The binder covers a helical stretch of a 2Fe-2S ferredoxin from Burkholderiales, along with neighbouring loops and the C-terminal tail. It is an antibody Fv, with each chain numbered sequentially. All structures and binding effects described here come from computation rather than measurement.

Target: MLSRTITLHFVSADGRASTISGKIGKSLMQAAVAGGISEVVAECGGKLTCATCHVYVREPFASDAAKLSPPGAEELAMLAFTAMPRQANSRLSCQIQLTPALDGLTLELPLSQY

Starting binder: VH: QVQLVQSGAEVKKPGSSVKVSCKASGYILSDYQTHWVRQAPGQGLEWMGVIVLEYGFTDYNQRFKGRVTITADESTSTAYMELSSLRSEDTAVYYCARLNEGPAAFDYWGQGTLVTVSS VL: DIVMTQTPLSLSVTPGQPASISCRSSRSLGDKNGNRGLHWYLQKPGQSPQLLIYKVSNRYIGVPDRFSGSGSGTDFTLKISRVEAEDVGVYYCSQGLGLPITFGQGTKLEIK

This is the structural model for those sequences.
Amino acid sequence: MLSRTITLHFVSADGRASTISGKIGKSLMQAAVAGGISEVVAECGGKLTCATCHVYVREPFASDAAKLSPPGAEELAMLAFTAMPRQANSRLSCQIQLTPALDGLTLELPLSQY
Amino acid sequence: QVQLVQSGAEVKKPGSSVKVSCKASGYILSDYQTHWVRQAPGQGLEWMGVIVLEYGFTDYNQRFKGRVTITADESTSTAYMELSSLRSEDTAVYYCARLNEGPAAFDYWGQGTLVTVSS
Amino acid sequence: DIVMTQTPLSLSVTPGQPASISCRSSRSLGDKNGNRGLHWYLQKPGQSPQLLIYKVSNRYIGVPDRFSGSGSGTDFTLKISRVEAEDVGVYYCSQGLGLPITFGQGTKLEIK
């Protein structure tokens, strides 16, 4: 049985777009790093002890709880440490598991993770 | 005016517990993270843990995990830190501090509470 | 945990002279494009710590401009251009990259 992938779209702070494939069962952070998205630093490797994997989720996914699980309490607390201001659509990409429902997920990258 | 006022000094025997209070005024307690930091006599600062009331989140320095409990009461605008199984090494000044999300730094500190542990 | 190492641990300065305190972290606290994760506190004798500099180089409100911060990566510096008597105390660097929060050992500044 072949590994299933989904399509992910990243938009840099300057508006440049990148499209990569992400493997189902991996985190969004893992897919971003593997796909060469350098704006996702991931200093702690997804251990949720830092906030260097910050992304902004675009609609329609940002408000679709059926497709994208809302952030938990630990993620929300860690978003206080992001270099760029947290917004209502802020997530730590290490906390987003890729599923078929997230095909086409579009992320805006903050200007800096530090 | 933002202020953090802590409970008074305490003298404790080894093996007992202490609960220090930190009353916040001039802001809504649940709008900010409240952290606890201690300082042994003549020593540096050591982070103990955090409570984030807005999200129901607590976390503790691994060194203290199992002995530290941090709680808060929004209705009285007061945070608490309880340290159990006290040892002489726990003699220190205990501070509460507010994390300001913009700087991601401690912008206001309580006055400190001296806890002395002696037999 | 991120280890913060300060040098010197003690500093004796003639009033009006400059002072410089170094802080090094065991991990990068920022890249060339960002100023985050490194803060400076002053604890004056008998007082609680107070915030001086946040995110490497930003003076907190009310902090005199004789205090300045700089650095990137793992190496950071607090400078006082002209030391005054009121600057006496212990200076701590701190990392705010995430939890747990960690501090340098402190640098005691005295007037000679």
């Amino acid at each position: 049985m072949l590994s299933r992938t989904i399509t992910l779209h990243f938009v840099s702070a300057d508006g440049r777009a990148s499209t990569i494939s992400g493997k189902i069962g991996k985190s969004l952070m893992q897919a971003a790093v593997a796909g060469g998205i350098s704006e996702v630093v991931a200093e702690c490797g997804g251990k949720l002890t830092c906030a260097t994997c910050h992304v902004y989720v675009r609609e329609p996914f940002a408000s679709d709880a059926a497709k994208l699980s809302p952030p938990g309490a630990e993620e929300l607390a860690m978003l206080a440490f992001t270099a760029m201001p947290r917004q209502a659509n802020s997530r730590l990409s290490c906390q987003i598991q890729l599923t078929p429902a997230l095909d086409g997920l579009t992320l805006e990258l903050p200007l800096s993770q530090y | 005016q933002v202020q953090l006022v802590q409970s008074g000094a305490e003298v404790k025997k080894p093996g007992s517990s202490v609960k220090v209070s930190c009353k916040a005024s001039g802001y809504i307690l649940s709008d900010y993270q409240t952290h606890w930091v201690r300082q042994a006599p003549g020593q540096g600062l050591e982070w103990m843990g955090v409570i984030v009331l807005e999200y129901g989140f607590t976390d503790y320095n691994q060194r203290f995990k199992g002995r530290v409990t941090i709680t808060a009461d929004e209705s009285t605008s007061t945070a608490y830190m309880e340290l159990s199984s006290l040892r002489s090494e726990d003699t220190a000044v205990y501070y509460c501090a507010r994390l300001n999300e913009g700087p991601a730094a401690f912008d206001y500190w309580g006055q400190g509470t001296l806890v002395t542990v002696s037999s | 945990d991120i280890v913060m190492t300060q040098t010197p641990l003690s500093l004796s300065v003639t009033p009006g002279q400059p002072a410089s305190i170094s802080c090094r972290s065991s991990r990068s606290l920022g890249d060339k494009n960002g100023n985050r994760g490194l803060h400076w506190y002053l604890q004056k004798p008998g007082q609680s710590p107070q915030l001086l500099i946040y995110k490497v180089s930003n003076r907190y409100i009310g902090v005199p401009d004789r205090f300045s911060g700089s650095g990137s990566g793992t190496d950071f510096t607090l400078k006082i251009s002209r030391v005054e008597a009121e600057d006496v105390g212990v200076y701590y660097c701190s990392q705010g990259l995430g939890l747990p929060i960690t501090f340098g050992q402190g640098t005691k500044l005295e007037i000679k």

## Mutant 1

This mutant combines heavy-chain Tyr55Gln with light-chain Gly30Ser and Leu99Thr. Tyr55 rests on target Ala73, Leu76 and Ala77 and hydrogen-bonds to Arg86. Gly30 grazes target Tyr114, and Leu99 lies against target Met78 and Phe81.

With these mutations, predicted affinity falls sharply, and no reliable pose emerges. Smaller, polar side chains at 55 and 99 may cover the helix poorly.

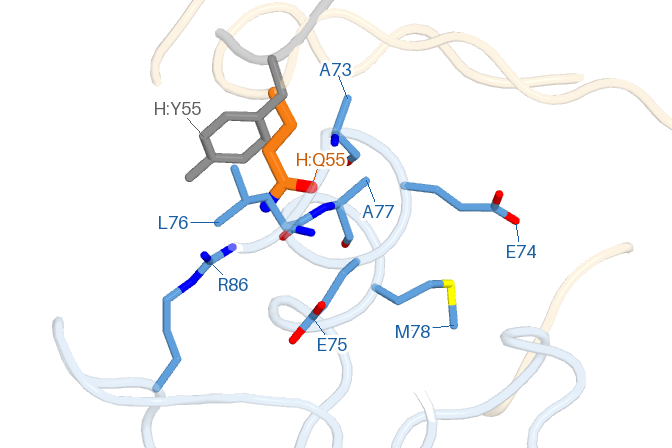
Heavy-chain Tyr55Gln, laid onto the earlier pose near target Ala73, Leu76, Ala77 and Arg86, with the old side chain gray, the new one orange and the target blue. In every panel, a dashed line is a polar contact in that particular model; the text counts only contacts that most of the models share.

## Mutant 2

The starting design receives light-chain Asp31Asn, Arg36Asn and Leu99Val. Asp31 contacts target Tyr114, and Leu99 covers target Met78 and Phe81. Arg36 hydrogen-bonds to the target backbone at Phe81 and Gln113 and touches Ala83 and Tyr114.

This binder is predicted to engage the target less tightly than the running best does. Its placement is uncertain, but valine, like threonine, may be too short at 99.

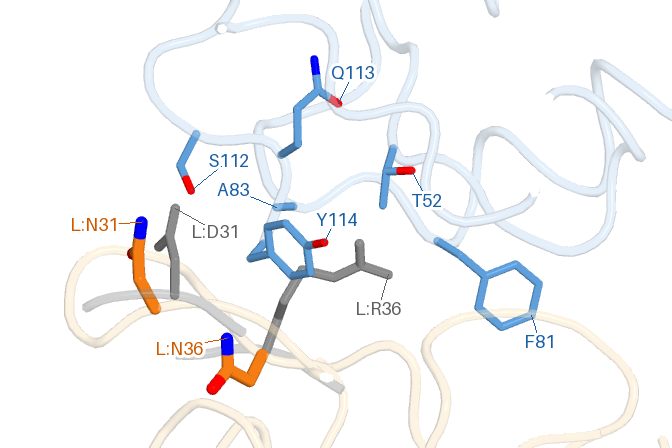
Light-chain Arg36Asn and Asp31Asn near target Phe81, Ala83, Gln113 and Tyr114.

## Mutant 3

Heavy-chain Tyr55Met replaces the ring on target Ala73, Leu76 and Ala77. Light-chain Gly96Val enlarges a residue that only brushes target Phe81.

Bearing both substitutions, the binder is expected to bind much less strongly. The model settles on no pose. Methionine lacks tyrosine's ring and hydroxyl, and a branched valine could crowd target Phe81.

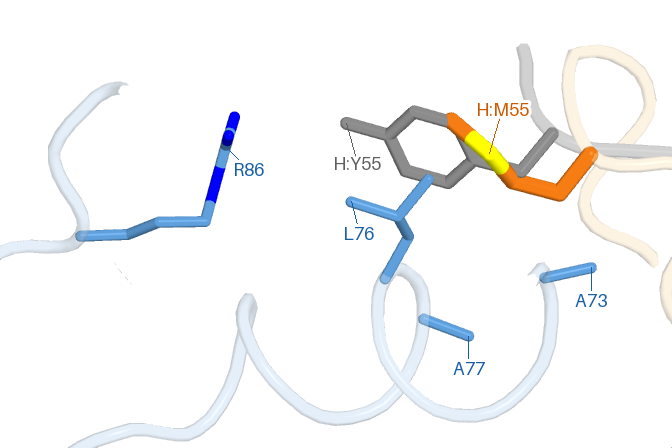
Heavy-chain Tyr55Met with target Ala73, Leu76, Ala77 and Arg86.

## Mutant 4

Heavy-chain Gln33His and light-chain Arg36Pro both replace hydrogen-bond partners of the target backbone, Gln33 at target Ala77 and Arg36 at target Phe81 and Gln113.

With this pair included, the binder is predicted to fall far behind the running best. No dependable structure results. Histidine may miss glutamine's bonding geometry, and proline may distort its loop.

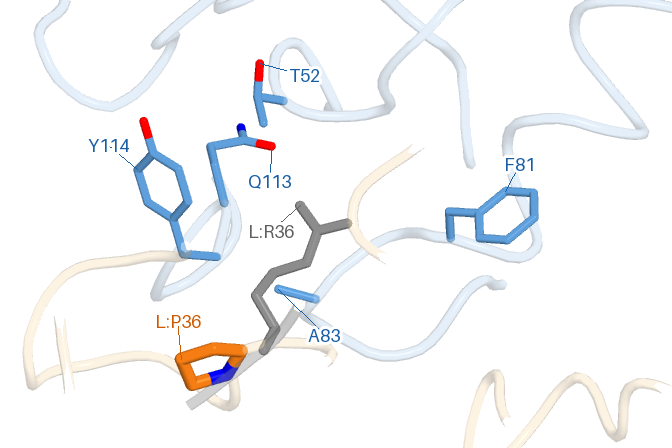
Light-chain Arg36Pro near target Phe81, Ala83, Gln113 and Tyr114.

## Mutant 5

Heavy-chain Phe57Tyr adds a hydroxyl to a ring lying on target Glu74 and Ala77. Light-chain Gly96Val, at the edge of target Phe81, accompanies it.

After these mutations, affinity will probably decrease. The pose is unresolved. Valine at 96 is shared with mutant 3, which makes it a suspect, although it is never tested alone.

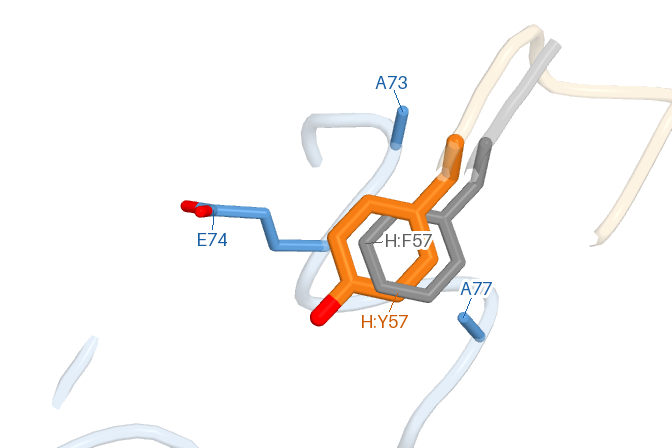
Heavy-chain Phe57Tyr with target Ala73, Glu74 and Ala77.

## Mutant 6

The light chain takes Ser28Phe, Leu29Arg and Leu99Tyr. Ser28 skims target Glu43 and Tyr114, Leu29 skims Tyr114, and Leu99 sits on target Met78 and Phe81.

This binder is predicted to engage the target more tightly than the running best, and takes its place. Tyr99 keeps leucine's contacts and also reaches target Ala77. Phe28 and Arg29 remain marginal, and light-chain Arg36 loses its bond to target Gln113. Broader coverage of the helix by the aromatic ring is a plausible, though not isolated, cause.

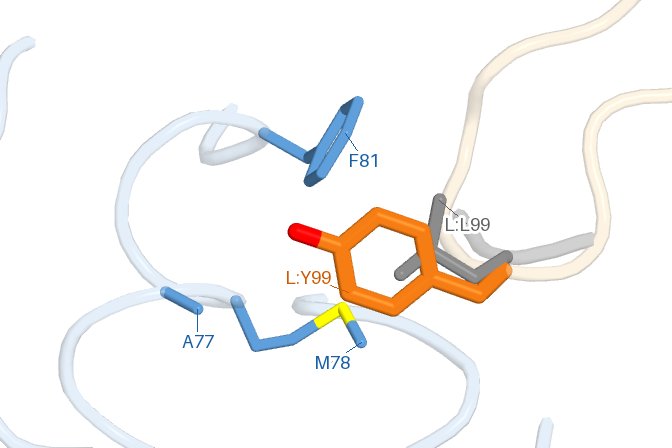
Light-chain Leu99Tyr with target Ala77, Met78 and Phe81.

## Mutant 7

Heavy-chain Phe57Val and Ala104Tyr join light-chain Gly30Ile. Phe57 now covers target Ala73, Glu74 and Ala77, Ala104 grazes target Ala80 and Phe81, and Gly30 has no stable contact.

With these substitutions, modelled binding is far weaker, and no trustworthy pose is found. Valine probably covers less helix than phenylalanine, while tyrosine may be too bulky at 104.

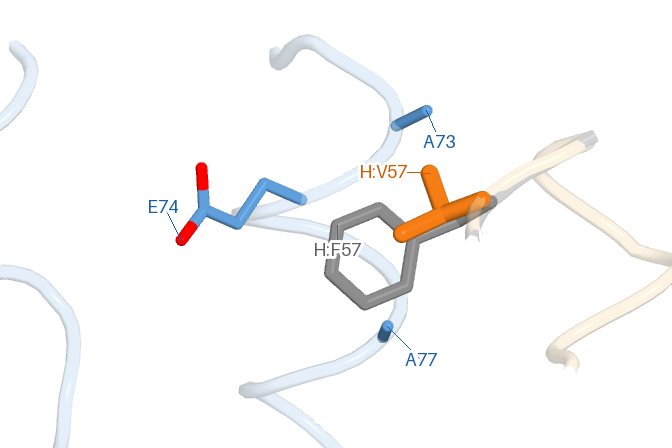
Heavy-chain Phe57Val, laid onto the earlier pose beside target Ala73, Glu74 and Ala77.

## Mutant 8

Light-chain Asp31Lys reverses a charge at the fringe of target Ser112 and Tyr114. Light-chain Tyr99Trp enlarges the ring on target Ala77, Met78 and Phe81.

Carrying both, the binder is predicted to track the running best closely, and is not adopted. Trp99 keeps those contacts and adds a backbone hydrogen bond to target Thr49, while Lys31 stays peripheral. Light-chain Leu97 gains contacts with target Ala51 and Tyr114, but heavy-chain Asp59 approaches the like-charged target Glu74. Gains and costs may cancel.

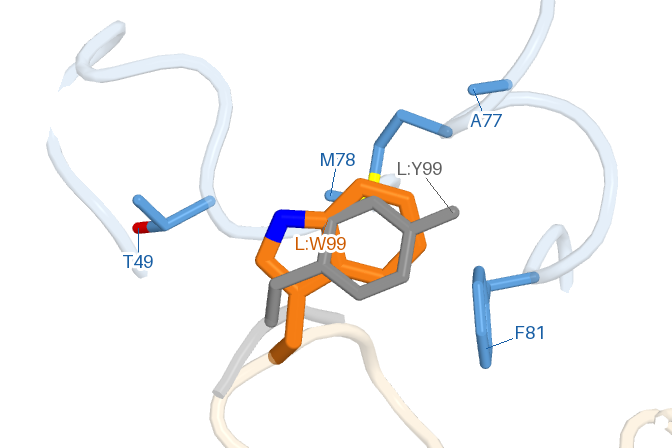
Light-chain Tyr99Trp with target Thr49, Ala77, Met78 and Phe81.

## Mutant 9

The light-chain mutations are Arg27Leu, Asp31Asn and Gly96Asp. All the original residues touch the target lightly: Arg27 at Glu43, Asp31 at Ser112 and Tyr114, and Gly96 at Phe81.

With this set, expected affinity drops steeply, and the binder cannot be placed reliably. Removing a positive charge near target Glu43 and putting a carboxylate beside hydrophobic Phe81 could both be costly.

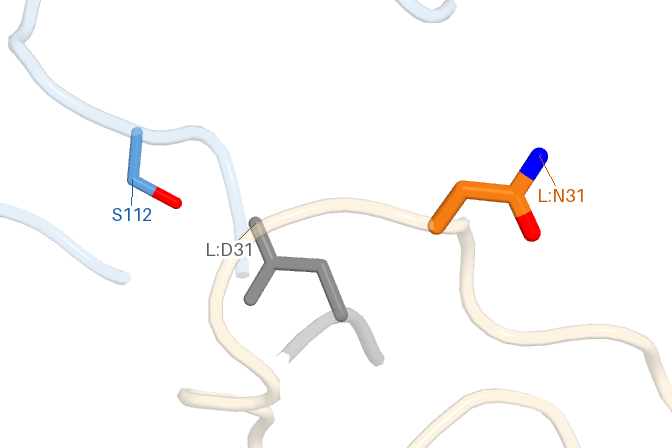
Light-chain Asp31Asn with target Ser112.

## Mutant 10

Heavy-chain Ala104Thr alters a residue just reaching target Ala80 and Phe81. Light-chain Arg36Ala shortens one that now rests only on target Tyr114.

The binder is predicted to engage more tightly and becomes the running best. Thr104 packs against target Phe81, and Ala36 largely withdraws from Tyr114. Light-chain Leu97 gains contact with that tyrosine and a backbone hydrogen bond to target Ala51. Threonine may fill a small gap, while alanine may let the light chain settle closer.

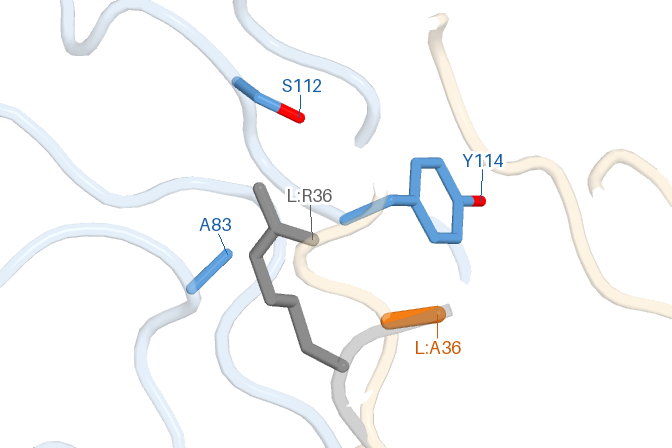
Light-chain Arg36Ala with target Ala83, Ser112 and Tyr114.

## Mutant 11

Heavy-chain Tyr55Phe and light-chain Tyr99Phe each remove a hydroxyl, and light-chain Arg29Glu reverses a charge bordering target Tyr114. Tyr55 covers target Ala73, Leu76 and Ala77. Tyr99 covers target Met78 and Phe81, with a backbone bond to Thr49.

Bearing these substitutions, the binder is computed to bind much less strongly. No clear pose emerges. Neither hydroxyl has a listed partner in the running best, so its contacts do not explain the loss.

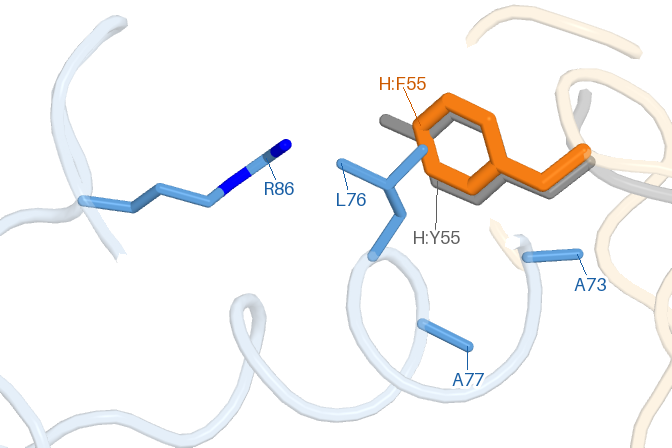
Heavy-chain Tyr55Phe with target Ala73, Leu76, Ala77 and Arg86.

## Mutant 12

Heavy-chain Glu101Gly removes a side chain that touches target Ala80 and forms a salt bridge with Arg86. Light-chain Phe28Ser and Ala36Arg restore starting residues; Phe28 now lies on target Tyr114, which Ala36 only skims.

With these included, the binder is expected to underperform the running best by a wide margin. Its pose is undetermined. Loss of the salt bridge is a likely contributor, confounded by the reversions.

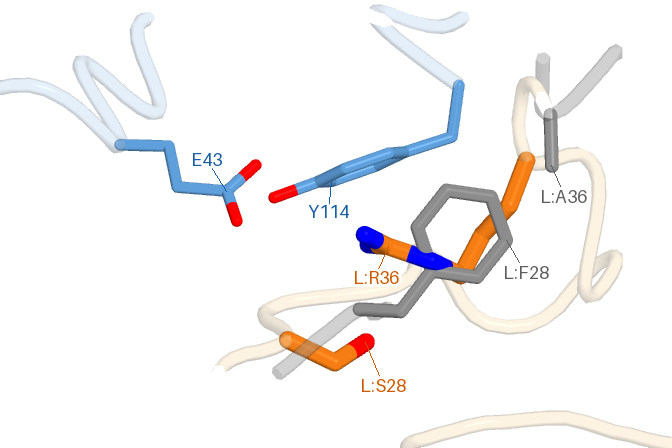
Light-chain Ala36Arg and Phe28Ser with target Glu43 and Tyr114.

## Mutant 13

Heavy-chain Phe57Trp enlarges the ring on target Glu74 and Ala77, and light-chain Phe28Ala removes the ring on target Tyr114.

Following these mutations, affinity will probably decrease. Both new residues keep the same partners, and heavy-chain Gln33 and light-chain Asp31 and Ala36 gain some packing. However, light-chain Arg27 loses a salt bridge to target Glu43, and light-chain Leu97 its bond to target Ala51. A small shift of the binder may therefore cost polar contacts.

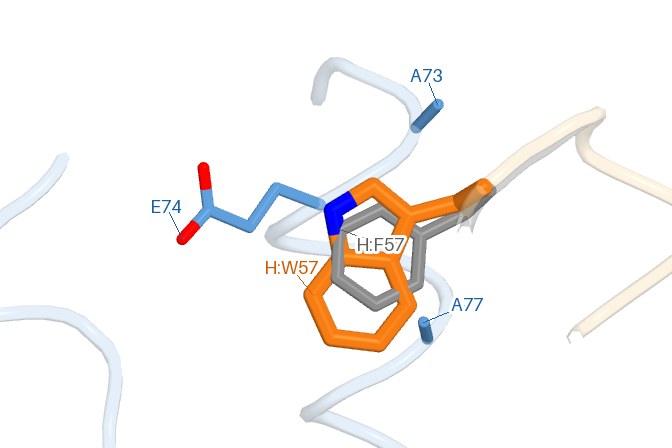
Heavy-chain Phe57Trp with target Ala73, Glu74 and Ala77.

## Mutant 14

Heavy-chain Pro103Met is combined with light-chain Gly96Ser and Pro100Lys. Neither proline contacts the target steadily, and Gly96 grazes target Phe81.

This binder is predicted to engage the target more tightly than the running best, which it replaces. Ser96 and heavy-chain Gln33 now pack against target Phe81, and light-chain Leu97 reaches target Glu43. Heavy-chain Tyr55 leaves target Ala77, and heavy-chain Asp59 nears target Glu74. Small, uncharged serine may fit where valine and aspartate do not. Met103 and Lys100 make no lasting contact but could alter loop shape.

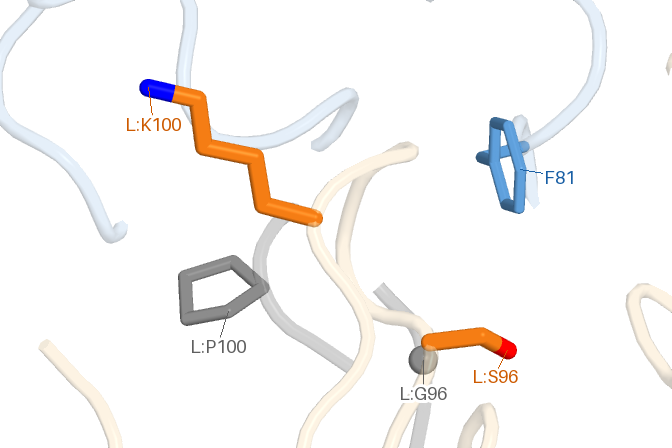
Light-chain Gly96Ser and Pro100Lys with target Phe81.

## Mutant 15

Heavy-chain Tyr55Ala and Glu101Asp accompany light-chain Leu97Met. Tyr55 contacts target Ala73, Leu76 and Arg86, and Glu101 contacts target Ala80 and Arg86. Leu97 lies against target Glu43, Cys50, Thr52 and Tyr114, with a backbone bond to Ala51.

With these substitutions, predicted binding is weaker. Ala55 loses the hydrogen bond to target Arg86, and Asp101 keeps the salt bridge but no longer packs against that arginine. Met97 retains only target Glu43 and Cys50. Light-chain Tyr99 regains target Ala77, but light-chain Arg27 loses a bond to the target Glu43 backbone. The thinner contacts probably account for the decline.

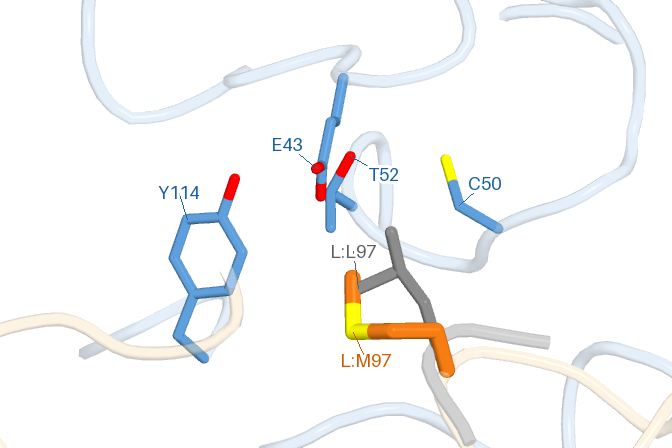
Light-chain Leu97Met with target Glu43, Cys50, Thr52 and Tyr114.

## Final design

Mutant 14 is the overall best, with a confidently modelled interface and far stronger predicted binding than the start. It carries heavy-chain Pro103Met and Ala104Thr, and light-chain Ser28Phe, Leu29Arg, Arg36Ala, Gly96Ser, Leu99Tyr and Pro100Lys.

Final binder: VH: QVQLVQSGAEVKKPGSSVKVSCKASGYILSDYQTHWVRQAPGQGLEWMGVIVLEYGFTDYNQRFKGRVTITADESTSTAYMELSSLRSEDTAVYYCARLNEGMTAFDYWGQGTLVTVSS VL: DIVMTQTPLSLSVTPGQPASISCRSSRFRGDKNGNAGLHWYLQKPGQSPQLLIYKVSNRYIGVPDRFSGSGSGTDFTLKISRVEAEDVGVYYCSQSLGYKITFGQGTKLEIK

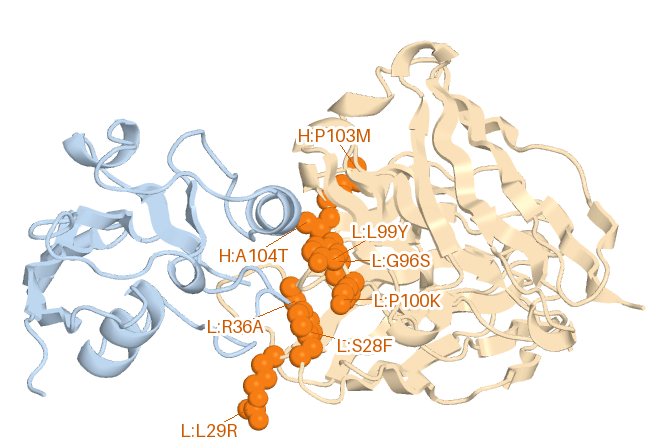
The final complex, with the target pale blue, the binder pale orange and side chains that differ from the start as orange spheres.

## What the predictions favor

Because every mutant combines mutations, these preferences are inferences. On the target helix, the predictions favor tyrosine at heavy-chain 55, phenylalanine at heavy-chain 57, and tyrosine or perhaps tryptophan at light-chain 99. Target Phe81 is best surrounded by compact, uncharged side chains, heavy-chain Thr104 and light-chain Ser96, alongside heavy-chain Leu99.

The polar anchors are heavy-chain Glu101 at target Arg86, heavy-chain Gln33 at the target Ala77 backbone, and light-chain Arg27 at target Glu43. Light-chain Leu97 spans the target's Cys50 loop and Tyr114, which light-chain Phe28 also covers, while alanine suffices at light-chain 36.

The predictions disfavor replacing heavy-chain Tyr55 or Phe57, shortening heavy-chain Glu101, shrinking light-chain 99 to valine or threonine, and placing valine or aspartate at light-chain 96 or tyrosine at heavy-chain 104, beside target Phe81.